# Tuning a minibinder against Bacillus Immunity protein 50

The target is Immunity protein 50 from Bacillus, or possibly one domain of it: MRYEALVKEIDSCIEEEIVVKIKDIELTGFANIFPYEIKIGGIYPVELSLWFLDDFAIDIQDSQEKQITKLGEGFKYEFKGLLTSDGMFDIGIRIEDEILEDYEYLYGKYIKLIVDRINIEFL

The starting design is a 90-residue minibinder: NDRPFRRERSSYMRRLNRIPSLDEKIEFLSARIALAEREIATFRAERAARGESSLGGIRLLNPAADEDHRDNLLLLASFQAERAALEARQ

The two are predicted to dock like this:
């Protein structure tokens, strides 16, 4: 899935750390492939992916809550949202990732997912 | 399948080549080395901790984790080799 991302910040020390805005949502993500020069204030087409260092967990939520919570100073996020019937994760924006295709039994449920980072691919 | 590593390395090398100063090139590589080393250390610590904790909730394996770790090791080795080559020119 393609998104239009406004680049808000590029960290001065860790250039891979990029804050983007997609619709009304700000995300700090990781990018290490730059097919062209990225500038603060630029709007670029991107793809997003969920990245897990190793094992991860999915928790089914009783509440129907969409929430984005950054965990600490790094890239880690707690996401709460709807795993839709078409296999997207809706946390305020719809996230498409192949890893979600294996969890059809969770479709239609609100879940919590801790993600080690969001990878940003500039297209 | 080395496509992600090769794309990543190529992007890093292009960025490195645009840096005019030898000292700044070495700083760039040192920052990338530190980032890779931290991620490798965290991965190893989490793998070591697997045998200590009970699994709660729906625990899932990441099928890409081993490949990503190997790519990180390759990137680290590439950065270390390049830094050593630049340091030899000082």
């Amino acid at each position: 899935m393609r998104y239009e991302a406004l680049v808000k910040e590029i960290d001065s020390c860790i250039e891979e750390e990029i804050v983007v805005k997609i619709k009304d949502i700000e995300l700090t993500g990781f990018a290490n492939i730059f097919p062209y020069e990225i500038k603060i204030g630029g709007i670029y087409p991107v793809e997003l992916s969920l990245w897990f260092l190793d094992d991860f967990a999915i928790d089914i939520q009783d509440s129907q809550e969409k929430q984005i919570t950054k965990l600490g100073e790094g890239f880690k996020y707690e996401f709460k949202g709807l795993l839709t019937s078409d296999g997207m994760f809706d946390i305020g924006i719809r996230i498409e990732d192949e890893i979600l295709e294996d969890y059809e039994y969770l479709y239609g449920k609100y879940i919590k997912l801790i993600v080690d980072r969001i990878n940003i691919e500039f297209l | 399948n080395d496509r992600p590593f090769r794309r990543e390395r190529s992007s890093y090398m292009r960025r490195l080549n645009r840096i005019p100063s030898l000292d700044e090139k070495i700083e760039f590589l040192s920052a990338r080395i530190a980032l890779a080393e931290r991620e490798i250390a965290t991965f190893r610590a989490e793998r070591a901790a697997r045998g200590e904790s009970s699994l709660g909730g729906i625990r899932l394996l990441n099928p890409a984790a081993d490949e990503d770790h190997r790519d990180n090791l390759l990137l680290l080795a590439s950065f270390q080799a390049e830094r050593a080559a630049l340091e030899a020119r000082q």

The site mixes acidic loops with hydrophobic surface. The binder's first helix lies near target Glu15, Glu16 and Phe34. Its second helix runs from target Cys13 past Leu53 and Arg117 to another acidic pair, Asp54 and Asp55. A short binder strand pairs with the target's backbone at Phe56 and Ile58, and the third helix approaches target Trp51.

All structures and binding effects described here are computed predictions, with no measurements behind them. Each mutant is built on the current lead, the best design so far, and compared with it.

## 1. The middle of helix 2

Glu39→Asp shortens a side chain that forms a salt bridge with target Arg117, while keeping its charge. The mutant ranks far worse and cannot be placed reliably on the target. Reach probably matters here, since aspartate holds its carboxylate one carbon closer to the backbone.

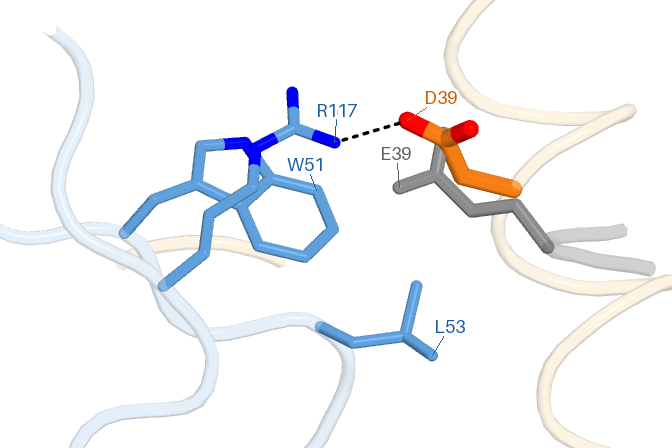
Glu39→Asp near target Trp51, Leu53 and Arg117, with the old side chain gray, the new one orange and target residues blue. Dashes in these pictures mark polar contacts in a single prediction; some don't hold up in repeat predictions, and the text doesn't count them.

## 2. Around the strand

The next mutant is Glu46→Asp + Leu60→Val + Asn62→Met + Ala65→Phe. Binder Glu46 grazes target Asp54, and Ala65 rests against it. Leu60 packs against target Phe56, Ile58 and Tyr103, while Asn62 hydrogen-bonds to the backbone of target Phe52.

The modelled interface deteriorates sharply, leaving no dependable binding geometry. Losing the Asn62 amide or crowding position 65 could be responsible, but the effects cannot be separated.

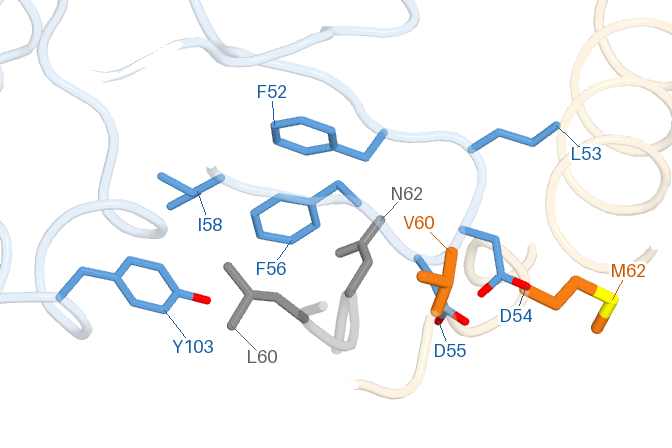
Asn62→Met and Leu60→Val, overlaid on the earlier pose, near target Phe52, Phe56 and Tyr103.

## 3. Three arginines and a glutamine

Phe28→Arg + Leu61→Arg + Ala64→Arg + Asp68→Gln makes the binder more positive. Phe28 only brushes target Glu15, Leu61 skims target Asp55 and Phe56, and Ala64 has no regular partner. Asp68 hydrogen-bonds to target Trp51.

This mutant ranks better and becomes the current lead. In a shifted pose, Arg28 hydrogen-bonds to the backbone of target Ser12, and Arg61 forms a salt bridge with target Asp55. Gln68 keeps the Trp51 bond and adds one to the target's Phe52 backbone, while Arg64 stays unengaged. Positive charge plausibly suits the acidic site, though no single mutation can take the credit.

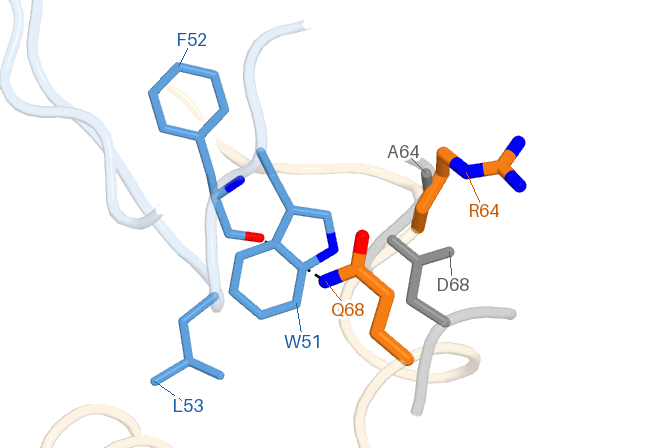
Asp68→Gln and Ala64→Arg, shown with target Trp51, Phe52 and Leu53.

## 4. Valine on the strand

Leu60→Val, now alone, trims the side chain lying against target Phe56, Ile58 and Tyr103. The ranking is essentially unchanged, and the lead keeps leucine. Valine reaches the same partners and preserves the backbone hydrogen bond to Phe56, so it is unlikely to explain mutant 2 by itself.

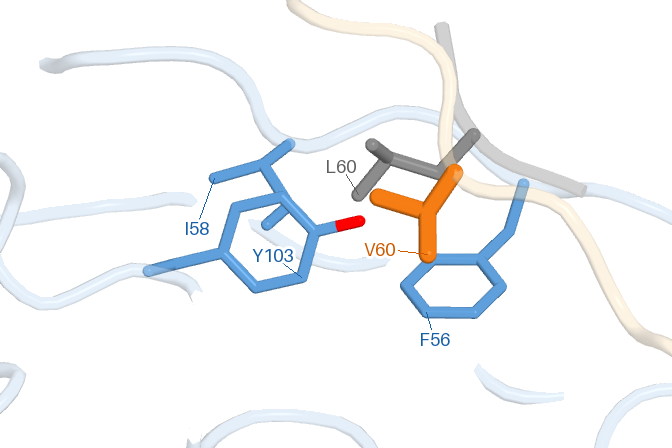
Leu60→Val beside target Phe56, Ile58 and Tyr103.

## 5. Across helices 1 and 2

Arg15→Glu + Arg28→Asp + Phe43→Pro + Arg47→Asn comes next. Arg15 and Arg28 hydrogen-bond to the target backbone at Asp11 and Ser12, respectively. Phe43 lies against target Leu53 and Asp54, and Arg47 forms a salt bridge with that aspartate.

The result ranks far worse, with no trustworthy pose. The new acids may be repelled by the target, and proline may distort helix 2.

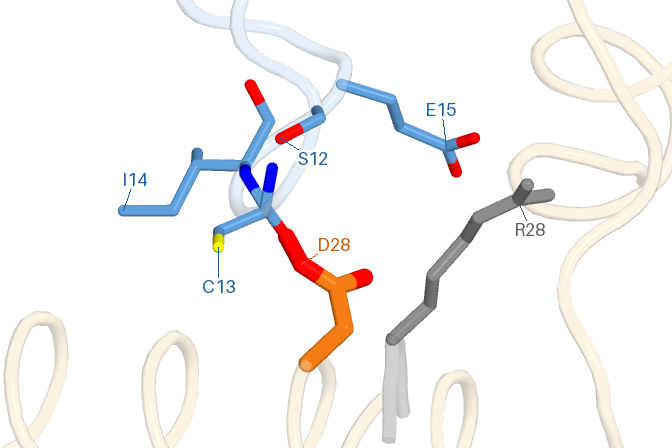
Arg28→Asp near target Ser12, Cys13, Ile14 and Glu15.

## 6. Serine late in helix 2

Glu46→Ser replaces an acid sitting close to target Asp54. The modelled interface improves, and Ser46 joins the current lead. Serine hydrogen-bonds to Asp54, probably turning a repulsion into an attraction. Farther away, binder Glu8 regains contact with target Asn32, as does binder Tyr12 with target Glu16.

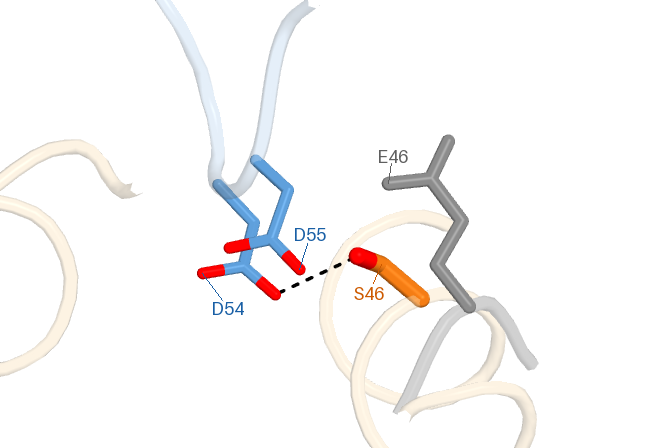
Glu46→Ser beside target Asp54 and Asp55.

## 7. Helices, strand and loop

Tyr12→Phe + Ala31→Asn + Leu60→Asn + Asn62→Gln spans the site. Tyr12 touches target Glu16, and Ala31 touches target Ile14. Leu60 and Asn62 both pack against target Phe56, with Asn62 also bonded to the target's Phe52 backbone.

The mutant ranks far worse, and its placement is uncertain. Polar amides at 31 and 60 may suit their hydrophobic neighbours poorly, although the other mutations could contribute.

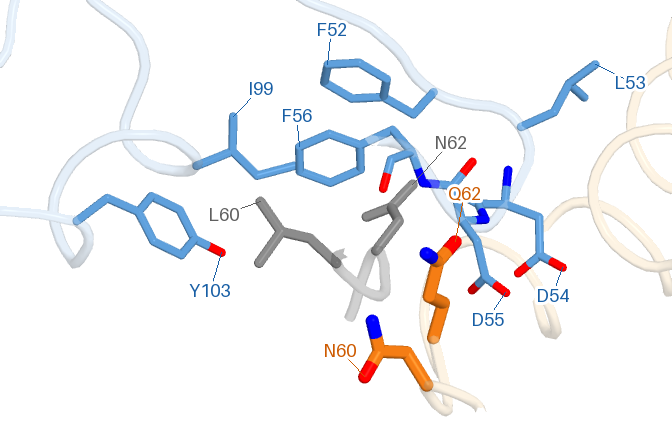
Asn62→Gln and Leu60→Asn, overlaid on the earlier pose, near target Phe52, Phe56 and Tyr103.

## 8. The tyrosine in helix 1

Tyr12→Asn exchanges the ring resting on target Glu16 for a small amide. The modelled interface deteriorates. Asn12 merely grazes target Glu37 and Lys39, and binder Arg15 loses its salt bridge to target Glu15. The ring may help seat the whole helix.

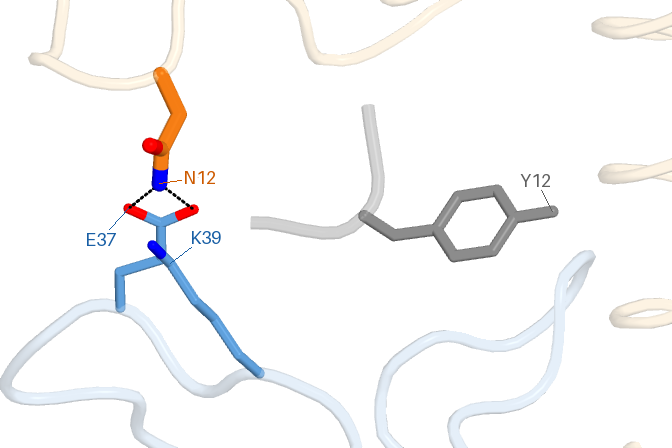
Tyr12→Asn near target Glu37 and Lys39, with the old binder overlaid on the new pose.

## 9. Two helices and two loops

In Arg7→Ile + Pro20→Thr + Ser46→Arg + Leu55→Pro, the outgoing Ser46 hydrogen-bonds to target Asp54. Arg7 lightly touches target Ile33, while Pro20 and Leu55 make no lasting contact.

This combination ranks far worse and yields no credible complex. Arginine should complement Asp54 in charge, so its bulk or altered binder loops may be at fault. The contacts cannot settle the cause.

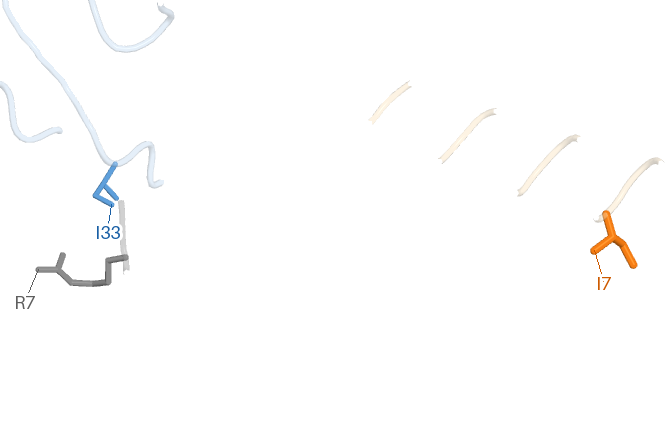
Arg7→Ile, overlaid on the earlier pose, near target Ile33.

## 10. Along helix 2

Glu27→Asn + Ala31→Gly + Glu39→Thr + Arg50→Asp follows the helix into the next loop. Glu27 and Ala31 touch target Cys13 and Ile14, respectively. Glu39 pairs with target Arg117, and Arg50 with target Asp54 and Asp55.

The modelled interface deteriorates greatly. The binder shifts, Thr39 only skims target Trp51 and Leu53, and the other new residues have no stable partners. The lost salt bridges are likely contributors.

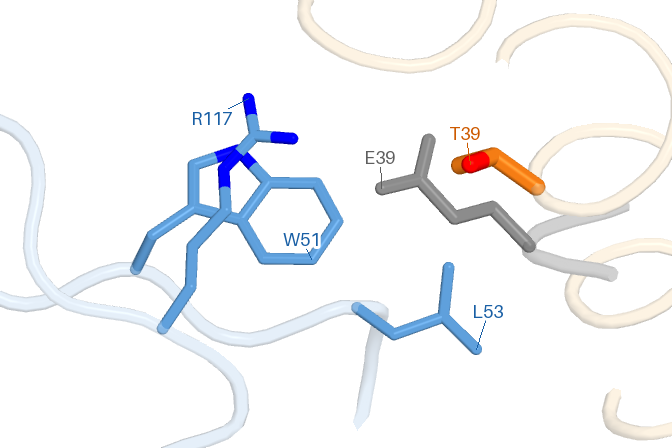
Glu39→Thr near target Trp51, Leu53 and Arg117.

## 11. A charge reversal

Glu27→Lys flips the charge of a residue lying against target Cys13. It ranks worse. Lysine keeps that contact, but the pose moves and helix 1 loses contacts with target Asn32 and Glu16. The local packing offers no explanation, and extra positive charge evidently does not help everywhere.

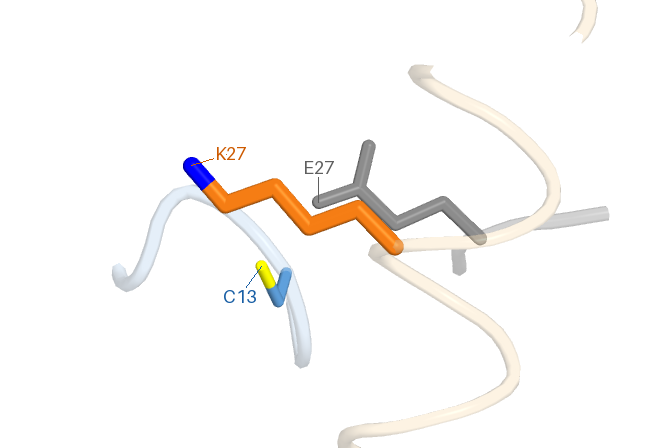
Glu27→Lys beside target Cys13.

## 12. Methionine in helix 3

Ala65→Met lengthens a side chain that rests on target Asp54. The mutant ranks far worse. Methionine still touches Asp54, but the binder shifts and its Glu8 and Tyr12 lose contacts. There seems to be little room here, which would also fit the phenylalanine in mutant 2.

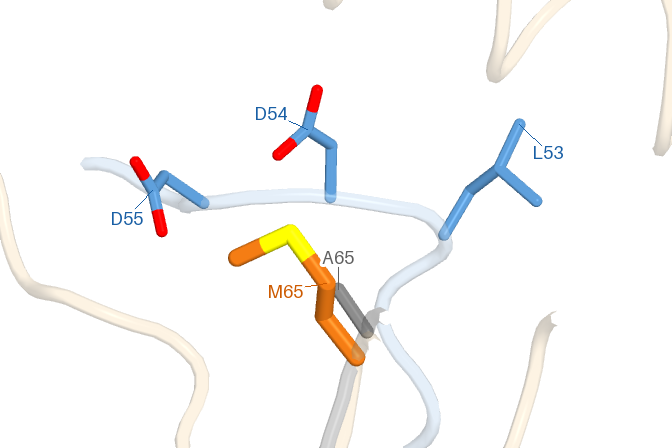
Ala65→Met near target Leu53, Asp54 and Asp55.

## 13. Leucine in helix 2

Ala31→Leu enlarges the hydrophobic group touching target Ile14. The modelled interface deteriorates. Despite its size, leucine makes only marginal contact with Ile14, and binder Leu35 loses target Phe75. Alanine probably lets the helix sit more snugly.

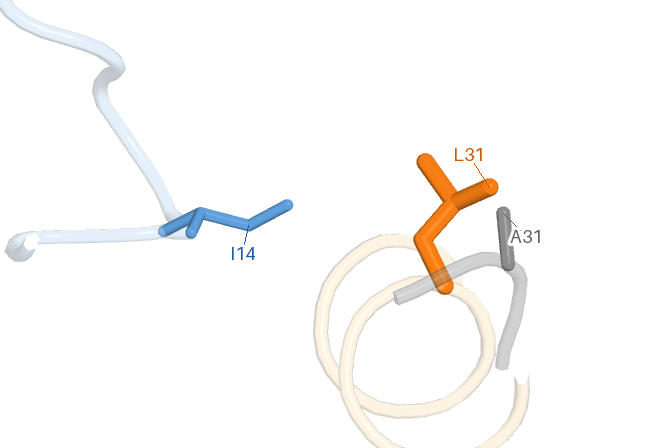
Ala31→Leu near target Ile14, with the old binder overlaid on the new pose.

## 14. Position 15

Arg15→Pro replaces a residue that now forms salt bridges with target Glu15 and Glu16 and leans on target Phe34. The design ranks worse. Proline finds no consistent partner, and the cost probably combines lost charge pairing with a disturbed helix.

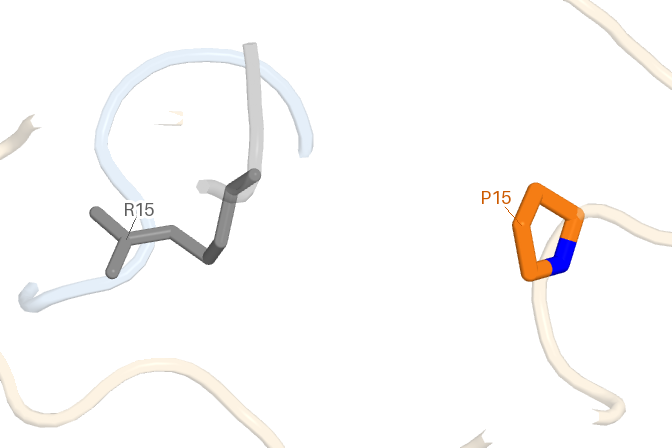
Arg15→Pro, with the old binder overlaid on the new pose.

## 15. Across helices 2 and 3

Next is Arg28→Thr + Arg32→Lys + Phe43→Asp + Ala65→Glu. Arg28 engages target Ser12, Cys13 and Glu15, whereas Arg32 only brushes target Ile14, Glu16 and Phe30. Phe43 and Ala65 both rest on target Asp54.

The mutant ranks far worse, with no reliable docking arrangement. Placing acids beside Asp54 is a plausible cause, as is losing the Arg28 interactions.

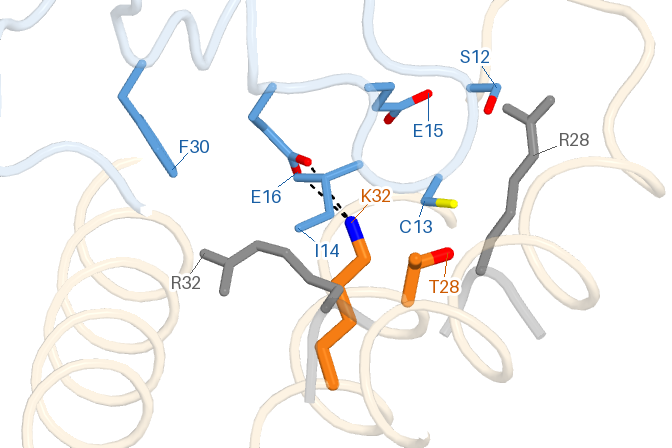
Arg32→Lys and Arg28→Thr near target Ser12 through Glu16 and Phe30.

## 16. Early in helix 1

Glu8→Ala removes an acid that sits near target Glu16 and hydrogen-bonds to target Asn32. The modelled interface deteriorates. Alanine just grazes target Phe34, and binder Arg15 loses its salt bridges. The hydrogen bond may position helix 1 well enough to outweigh the nearby like charge.

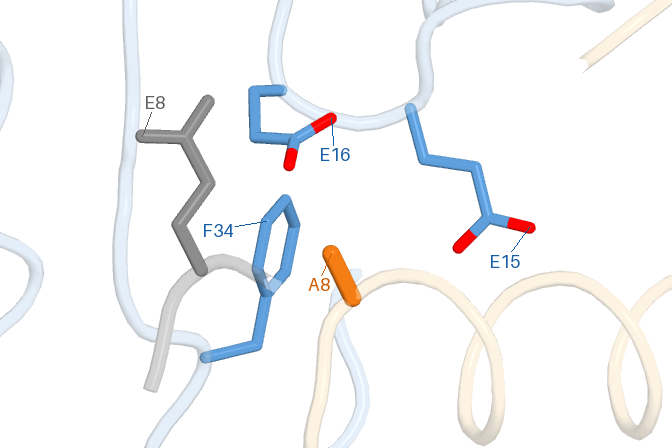
Glu8→Ala near target Glu15, Glu16 and Phe34, with the old binder overlaid on the new pose.

## What this target wants

The best design is mutant 6, carrying Phe28→Arg + Glu46→Ser + Leu61→Arg + Ala64→Arg + Asp68→Gln: NDRPFRRERSSYMRRLNRIPSLDEKIERLSARIALAEREIATFRASRAARGESSLGGIRLRNPRADEQHRDNLLLLASFQAERAALEARQ

It ranks far better than the start, and its interface is predicted with confidence. In this model, binder Arg64 pairs with target Glu98, while the earlier Arg61 salt bridge is absent.

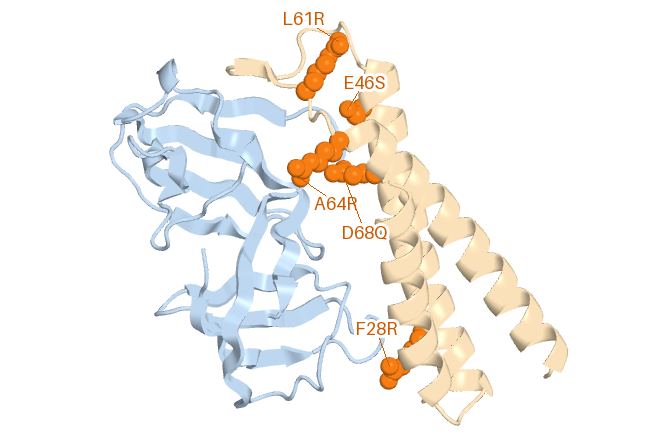
The final complex, with the target pale blue, the binder pale orange and the changed side chains as orange spheres.

The predictions favor arginines facing the target's acidic loops: binder positions 15 and 28 near Glu15, and 47 and 50 near Asp54. They also favor a small, neutral hydrogen-bond donor at 46 and a glutamate at 39, long enough to reach target Arg117. Binder Glu8 and Tyr12 appear to hold helix 1 in place.

On the other side, the preferred design pairs its backbone with the target strand through positions 58 and 60, with either leucine or valine serving at 60. Amides at 62 and 68 bond to the target's Phe52 backbone, though these, like the arginines at 28, 47 and 50, are never tested alone.

The models favor keeping alanine at 31 and 65. They argue against bulk at those positions, proline in the contacting helices, acids beside target Asp54, and adding positive charge without an acidic partner, as at position 27.